# Designing a nanobody against a PemK/MazF family toxin

The target is a type II toxin-antitoxin system PemK/MazF family toxin from Eggerthellaceae.

Target sequence: MTASPEPLEVWLCRFRFLDAPEVKKVRPAVILEADEGALVAVAVKVTSHAPRDEPGEFEVADLVRAGLLRRSTVRCSQAIEMPFNDLIRRIGELAPADAAKLADGIREAGIARDA

Starting nanobody, numbered sequentially rather than by an antibody scheme: QVQLQESGGGLVQPGGSLRLSCAASGFTFSKHFMYWVRQAPEKGLEWVSTIGRSGFIFYYKDSVKGRFTVSRDNAKNTLYLQMNSLKPEDAAQYYCATSILDDGERILYRGQGTQVTVSS

This is the structural model for those sequences.
Amino acid sequence: MTASPEPLEVWLCRFRFLDAPEVKKVRPAVILEADEGALVAVAVKVTSHAPRDEPGEFEVADLVRAGLLRRSTVRCSQAIEMPFNDLIRRIGELAPADAAKLADGIREAGIARDA
Amino acid sequence: QVQLQESGGGLVQPGGSLRLSCAASGFTFSKHFMYWVRQAPEKGLEWVSTIGRSGFIFYYKDSVKGRFTVSRDNAKNTLYLQMNSLKPEDAAQYYCATSILDDGERILYRGQGTQVTVSS
């Protein structure tokens, strides 16, 4: 791994799904926090589906800065731990307005406490 | 050497509450994610909760959301799990855990555990 992930960065990641473990999917995710001593990060998933009526979903406004090629939704209810080995490369970073939505989204999803 | 010591387990009735504690030493506690994991008889180790370094980010296995609360006190090197509305399926040996690199290999360390028993 050439660089440590930082909060608010968007990375392409390998996702392994329990119901289809031989299928490896490459998807974007937003980094929330990293443990450099263990080489793992906590991230939230990004999908090309529109936001559902669920807590902690928001649409990314500044796609270019985030490195996203199409309409994208951050799903804060879907936090996951990612080994650094599954972080392929950094593709961008959330713009300040989207970072504010992320902060609200992780609180709405119940995965962060108030500052 | 990493040391993790769980406490606070016991016997409760369904719907009851327990608060688990984990005393940590031998590593820089405030720089590591911490985990609660559990193991029921004849079952594998099951992840319950993760908490980030400062306690700002935390999340849970779906079946315990809304009932369990993880927290940490970095000044006391202590991890906590508040368990409310306990169900029979929550009965297990509960461990606190962390991952640390040792000679380039990520190793999961856990304590001896504390038993949670839920029965009427």
């Amino acid at each position: 791994m050439t660089a440590s992930p930082e909060p608010l960065e968007v990375w392409l990641c390998r996702f392994r799904f329990l119901d289809a473990p031989e299928v490896k999917k490459v998807r974007p995710a937003v980094i929330l926090e990293a443990d450099e001593g263990a080489l793992v990060a906590v991230a939230v998933k990004v999908t090309s589906h529109a936001p559902r009526d669920e807590p902690g979903e928001f649409e990314v406004a500044d796609l270019v800065r985030a490195g996203l090629l199409r309409r994208s939704t951050v799903r804060c209810s879907q936090a996951i731990e990612m080994p650094f080995n599954d972080l392929i490369r950094r593709i961008g970073e959330l713009a300040p307005a989207d970072a504010a939505k992320l902060a609200d989204g992780i609180r709405e999803a119940g995965i962060a406490r108030d500052a | 050497q990493v040391q993790l010591q769980e406490s606070g387990g016991g016997l409760v009735q369904p719907g009851g509450s327990l608060r688990l504690s984990c005393a940590a030493s031998g590593f820089t506690f405030s720089k590591h994610f911490m985990y609660w994991v559990r193991q029921a008889p004849e079952k594998g180790l099951e992840w319950v909760s993760t908490i980030g370094r400062s306690g700002f980010i935390f999340y849970y296995k779906d079946s315990v959301k809304g009932r369990f609360t993880v927290s940490r006190d970095n000044a006391k090197n202590t991890l906590y799990l508040q368990m409310n509305s306990l169900k029979p399926e929550d009965a297990a040996q509960y461990y606190c855990a962390t991952s640390i690199l040792d000679d380039g290999e990520r190793i999961l360390y856990r304590g001896q555990g504390t038993q949670v028993t839920v029965s009427s």

Every structure here, and every gain, loss or tie, is computed rather than measured.

## CDR2 around target E33 and V42

The first variant makes two swaps in the binder's CDR2, I51E and Y59H. I51 only grazes target R113, while Y59 rests on target V42, A79 and I111. The pair is predicted to diminish binding relative to the starting design. E51 gains a salt bridge to target R113, but H59 keeps only target I111, and binder R53 loses its salt bridge to target E33. The new charge pair apparently cannot make up for these losses.

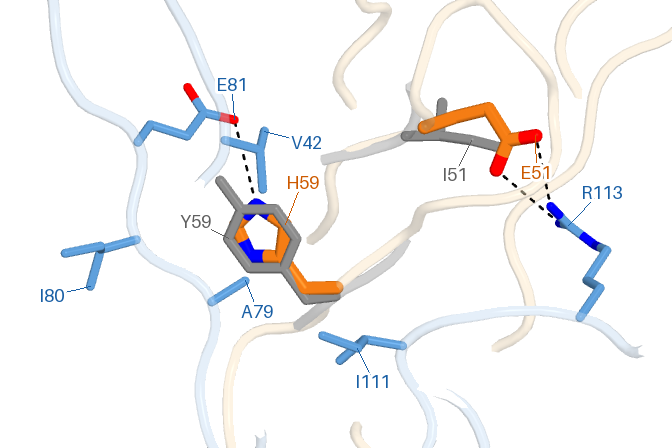
Y59H and I51E near target V42, A79, I111 and R113, with old side chains gray, new ones orange and target residues blue. Here and below, any dashes link polar atoms that lie close in one sampled model; only those that persist from model to model count as bonds in the text.

G52T adds a side chain where the binder's glycine hardly reaches target E33. This variant is expected to be a stronger binder and becomes the running best. T52 lies against target E33 and hydrogen-bonds to it, so threonine probably fills spare room while offering the acidic residue a hydroxyl partner.

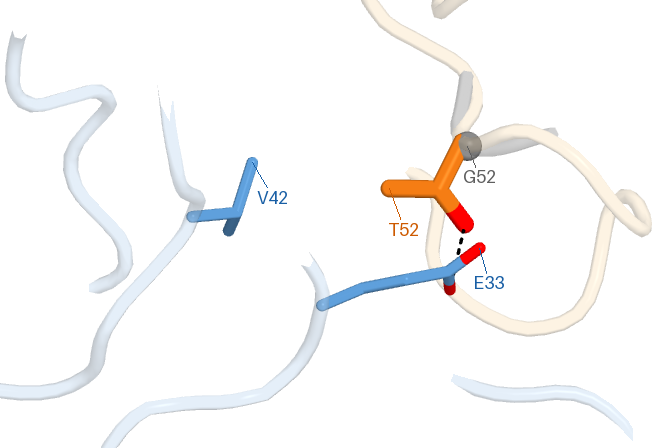
G52T beside target E33 and V42.

With T52 in place, Y59I is combined with R106Y. Y59 covers target V42, A79 and I111; R106, in CDR3, touches target V40 and hydrogen-bonds to the backbone of target A38 and L39. The variant ranks far worse. I59 contacts target I80 and I111, and Y106 leans on target A38 and L39 without the hydrogen bonds. Either the shifted packing or the lost polar contacts could be responsible.

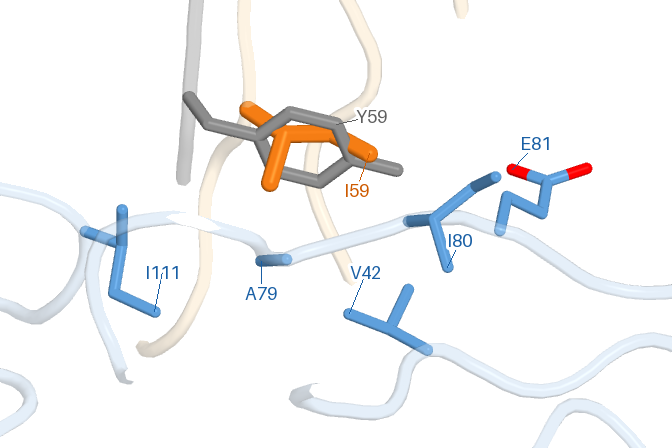
Y59I among target V42, A79, I80 and I111.

T52S removes a methyl group from the threonine bonded to target E33. By the model, the result is less likely to bind. Serine keeps both the hydrogen bond and the packing, so the contacts do not explain the drop. Threonine's branch may fill the space better or hold the hydroxyl steadier.

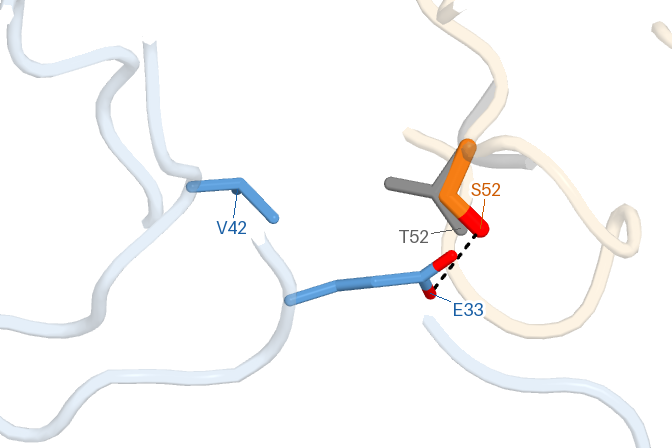
T52S beside target E33 and V42.

## The binder's aromatic residues and their neighbors

F33Y and I100P come together. F33, in CDR1, nestles among target E33, A34, D35, V40, A41 and V42, with a backbone hydrogen bond to D35, while I100 in CDR3 skims target G37 and A38. A much weaker binder is expected, and the model cannot place it reliably. The added hydroxyl may crowd a snug site, or proline may distort CDR3.

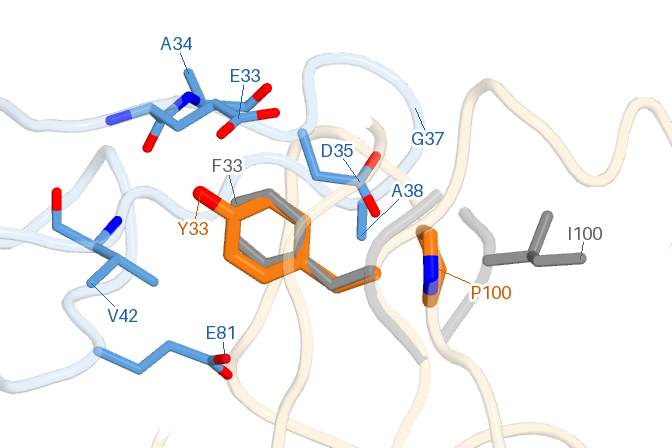
F33Y and I100P, overlaid on the earlier pose, near target E33, D35, G37, A38 and V42.

The next variant pairs T50I with F58L. T50 has little contact with target E81, whereas F58 lies along target I111, A112 and R113, its backbone hydrogen-bonded to that of I111. Binding is predicted to diminish sharply, and no trustworthy complex emerges. Losing the broad aromatic face is a plausible cause, though T50I may contribute.

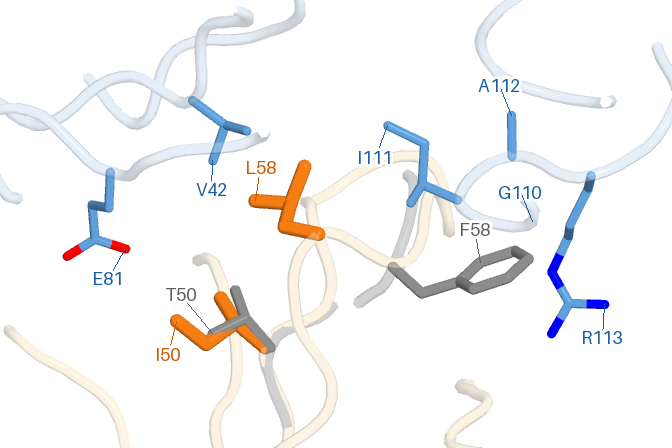
F58L and T50I, overlaid on the earlier pose, with target E81, I111, A112 and R113.

R53Y and F58M replace that same ring along with an arginine that forms a salt bridge and a backbone hydrogen bond with target E33 and also bonds to the backbone of target A34. This variant ranks far worse, with no dependable binding geometry. Tyrosine may fit poorly at 53, and flexible methionine may be a poor substitute for a flat ring.

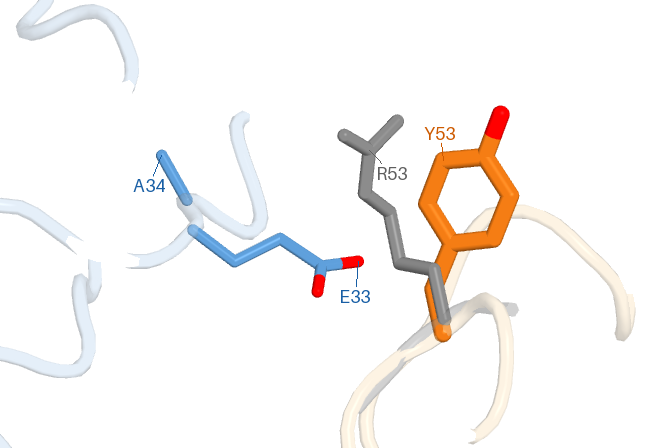
R53Y, overlaid on the earlier pose, by target E33 and A34.

F56E and I100D put two acids into the binder. F56 sits against target I106 and A112 and pairs backbones with target R113; I100 is at the fringe, by target G37 and A38. The model finds this variant far less likely to bind and leaves its position uncertain. Lost hydrophobic contact or added negative charge could matter, but the swaps cannot be separated here.

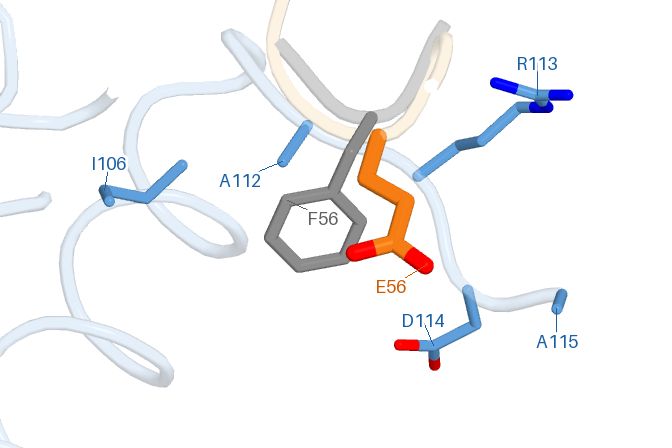
F56E near target I106, A112 and R113.

R53E reverses the charge facing target E33, and the accompanying G55A changes a glycine whose backbone bonds to target R113. Together they are predicted to diminish binding greatly. E53 now sits close to the like-charged target E33, and A55 scarcely meets target R113. Repulsion is a likely cost, which new hydrogen bonds from binder S54 to target E33 do not seem to offset.

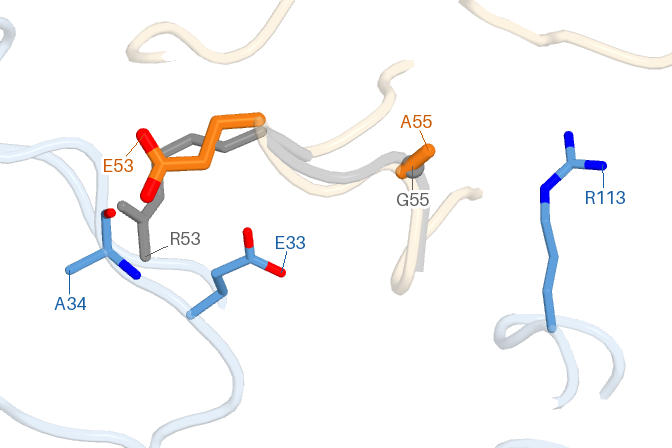
R53E and G55A with target E33, A34 and R113.

F58I changes only the ring that spans target I111, A112 and R113. The variant is expected to be a much weaker binder. I58 retains the backbone bond to target I111 but packs against R113 alone, and binder K65 gains a bond to the backbone of target A109. This single swap suggests that the ring's broad coverage matters, in line with the leucine and methionine variants.

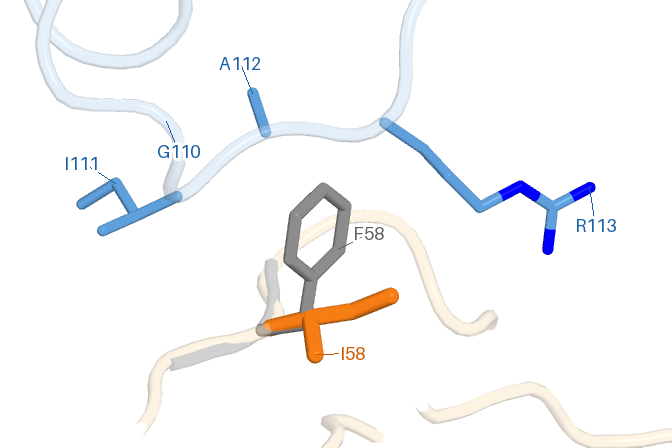
F58I alongside target I111, A112 and R113.

R53F, also made alone, replaces the arginine bonded to target E33 and A34. It ranks far worse, and the model settles on no convincing arrangement. A rigid, nonpolar ring is probably hard to accommodate beside this acidic stretch of the target.

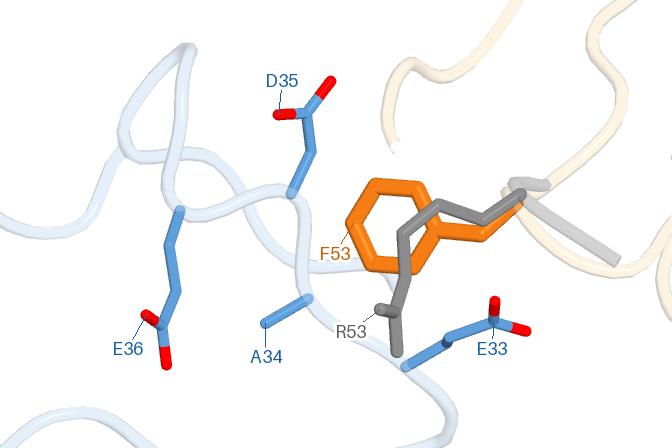
R53F, overlaid on the earlier pose, near target E33, A34, D35 and E36.

In CDR1, Y35H swaps a tyrosine that touches target E81 and hydrogen-bonds to it. Binding becomes much less likely, by the model. H35 makes only glancing contact with target E81, and binder H32 loses its hydrogen bond to target D35. Histidine is presumably too short to reach where the tyrosine hydroxyl does.

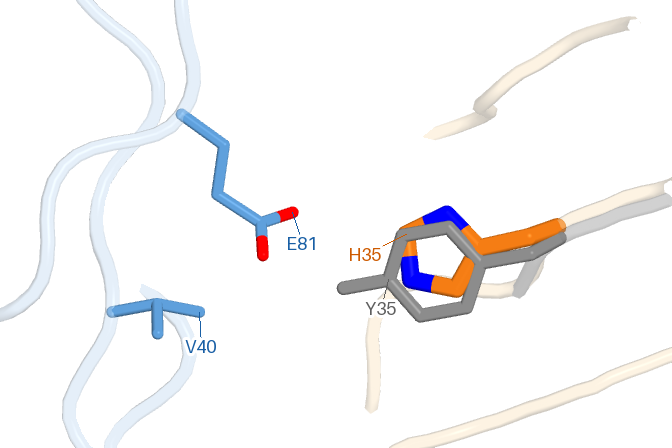
Y35H with target V40 and E81.

Y59V joins I100D in the next variant. Y59 contacts target V42, A79 and I111, and I100 brushes target G37 and A38. A weaker binder is expected. V59 hardly reaches target V42 and A79, while D100 stays peripheral. Binder H32 also loses packing, and binder R53 its salt bridge. Each smaller residue tried at 59 covers less of the original hydrophobic patch, a likely cost, although each comes with a second swap.

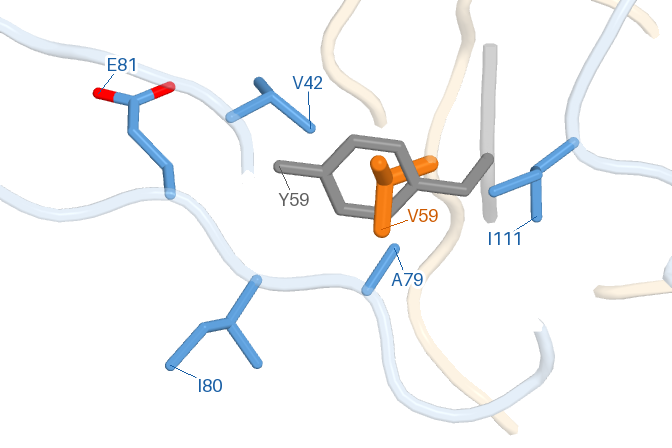
Y59V facing target V42, A79 and I111.

F33M and R53H alter the ring lodged between target residues 33–35 and 40–42, and the arginine paired with target E33. The combination ranks far worse. M33 gives up target E33, A34 and A41 and picks up E81; H53 hydrogen-bonds to target E33 without a salt bridge. Binder H32 and L101 lose their bonds to target D35 and G37, respectively, suggesting that the disturbance spreads to neighboring contacts.

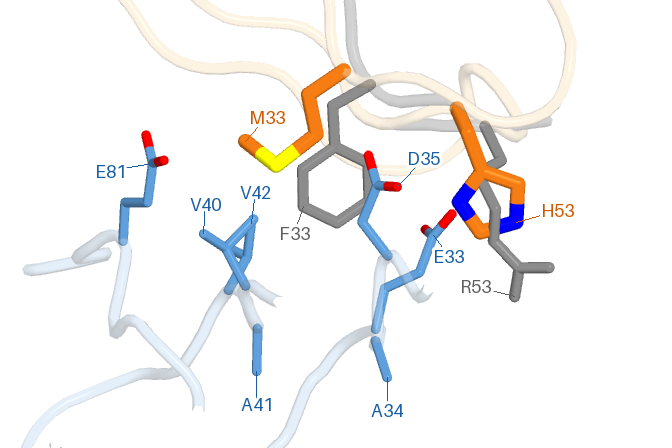
F33M and R53H among target E33, D35, V40, V42 and E81.

## The target's C-terminal tail and G37 loop

F56E now appears with I100H. F56 contacts target I106, A112 and the R113 backbone, and I100 lightly meets target G37 and A38. The pair is predicted to boost binding, and both swaps join T52 in the running best. E56 only skims target I111, A112 and R113, and H100 just reaches target G37, so the contacts offer no explanation. F56 is evidently replaceable, and the contrast with the earlier F56E variant points to histidine suiting position 100 better than aspartate.

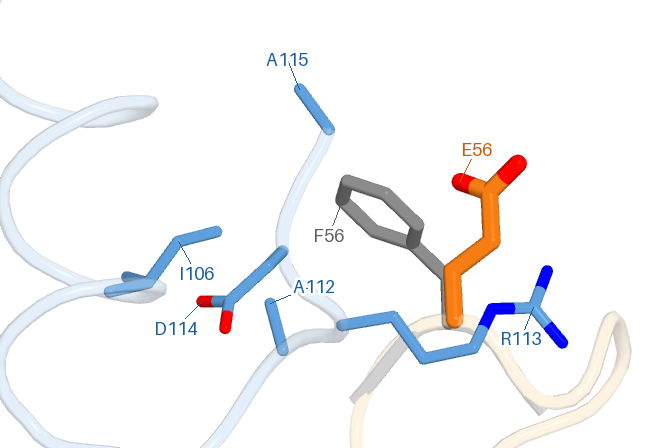
F56E by target I106, A112 and R113.

I57G and L101I follow. I57 rests on target L32, while L101 touches target L39 and shares a backbone hydrogen bond with target G37. The model makes this variant far less likely to bind and gives it no reliable placement. Glycine removes a hydrophobic side chain and may loosen CDR2, though isoleucine at 101 could also play a part.

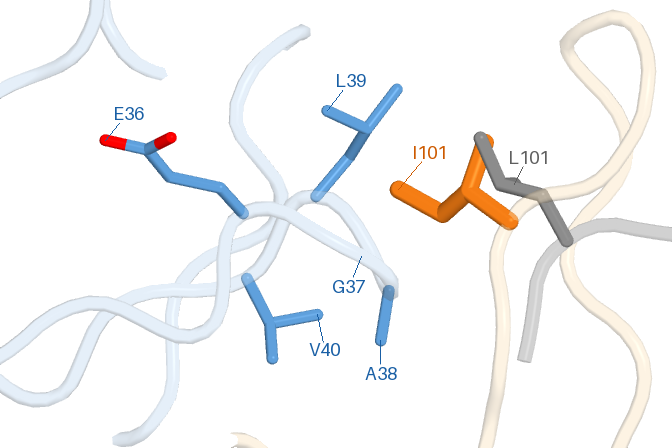
L101I, overlaid on the earlier pose, near target G37, A38 and L39.

R53G and L101V shorten two side chains: the arginine bonded to target E33 and A34, and the leucine at target G37 and L39. The variant ranks better, and both swaps are carried into the running best. G53 keeps the backbone bond to target E33; V101 keeps its bond to target G37 and packs against A38 as well as L39. Neither swap can be credited alone, but the salt bridge is dispensable here. The earlier losses at 53 may therefore reflect the rings or acid introduced more than the arginine removed.

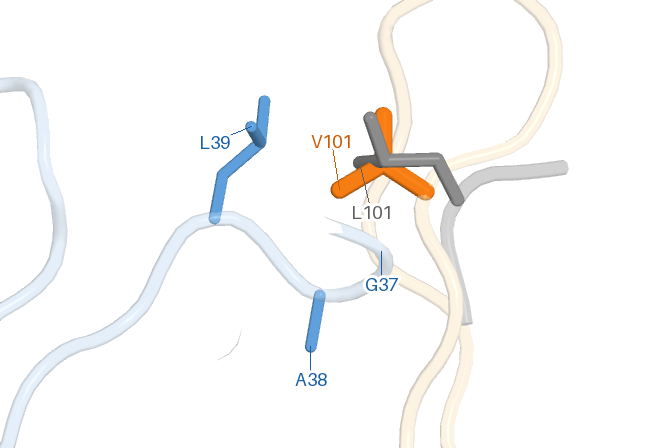
L101V against target G37, A38 and L39.

V101T puts a hydroxyl in place of a methyl on the valine at target G37, A38 and L39. Predicted binding is essentially unchanged, so the running best keeps valine. T101 preserves those contacts and adds a hydrogen bond to the backbone of target A38, while binder E56 gains a salt bridge to target R113. The new polar contacts may only repay the cost of displacing water.

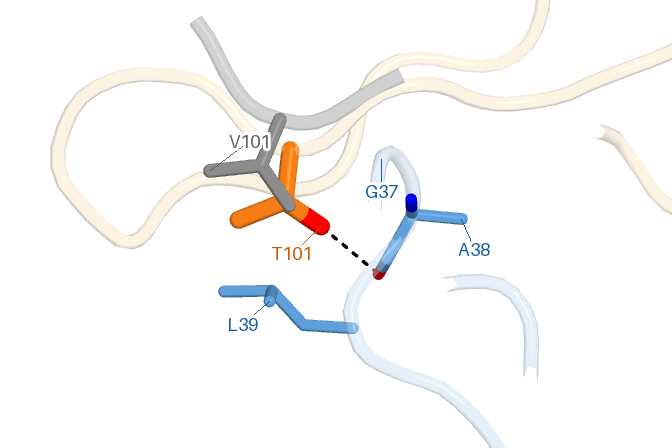
V101T against target G37, A38 and L39.

## Between target E33 and V42

T52K places a positive charge where threonine hydrogen-bonds to target E33 and fits against E33 and V42. The variant is expected to be a far weaker binder, and its position on the target is unresolved. Despite the nearby acid, lysine is probably too long for the space that threonine fills.

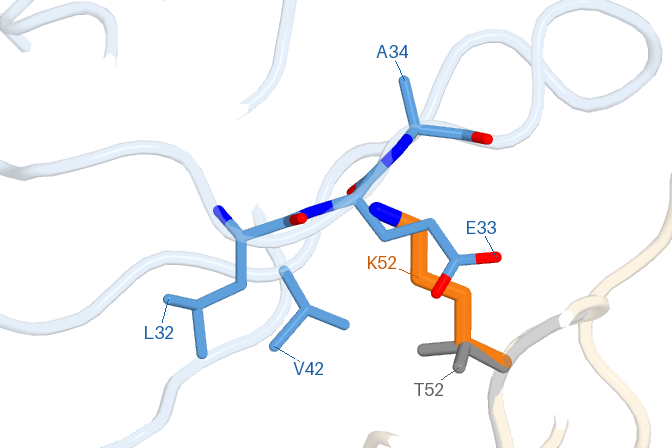
T52K, overlaid on the earlier pose, near target L32, E33, A34 and V42.

## The whole interface

The overall best design carries G52T, R53G, F56E, I100H and L101V. It ranks far better than the starting nanobody, and its interface is predicted with confidence.

Final sequence: QVQLQESGGGLVQPGGSLRLSCAASGFTFSKHFMYWVRQAPEKGLEWVSTITGSGEIFYYKDSVKGRFTVSRDNAKNTLYLQMNSLKPEDAAQYYCATSHVDDGERILYRGQGTQVTVSS

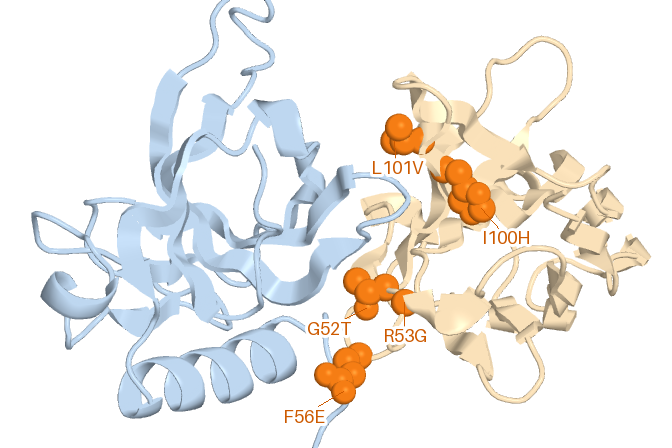
The final complex, with the target pale blue, the binder pale orange and side chains that differ from the start as orange spheres.

The predictions favor an interface built on the binder's aromatic residues. Single swaps support F58 along target I111 to R113, and Y35 reaching target E81. Paired swaps suggest keeping F33 between target residues 33–35 and 40–42, Y59 on target V42, and the aliphatic I57 on target L32. Binder H32 bonds to target D35 and binder R106 ends up in a salt bridge with target E81, though neither is tested alone.

Beside target E33, the model prefers compact hydrogen-bonding groups: threonine at binder position 52, supported by the G53 backbone and S54. At the target's G37 loop, it accepts valine or threonine about equally at binder position 101, with the backbone hydrogen bond intact.

The binder swaps to avoid, by these predictions, are aliphatic replacements for F58, histidine at 35, serine or lysine at 52, and rings at 53. Acids at 53 or 100 also look unfavorable, though they appear only in paired swaps. An extra salt bridge or hydrogen bond does not reliably improve predicted binding, and fitting the available space seems to matter more.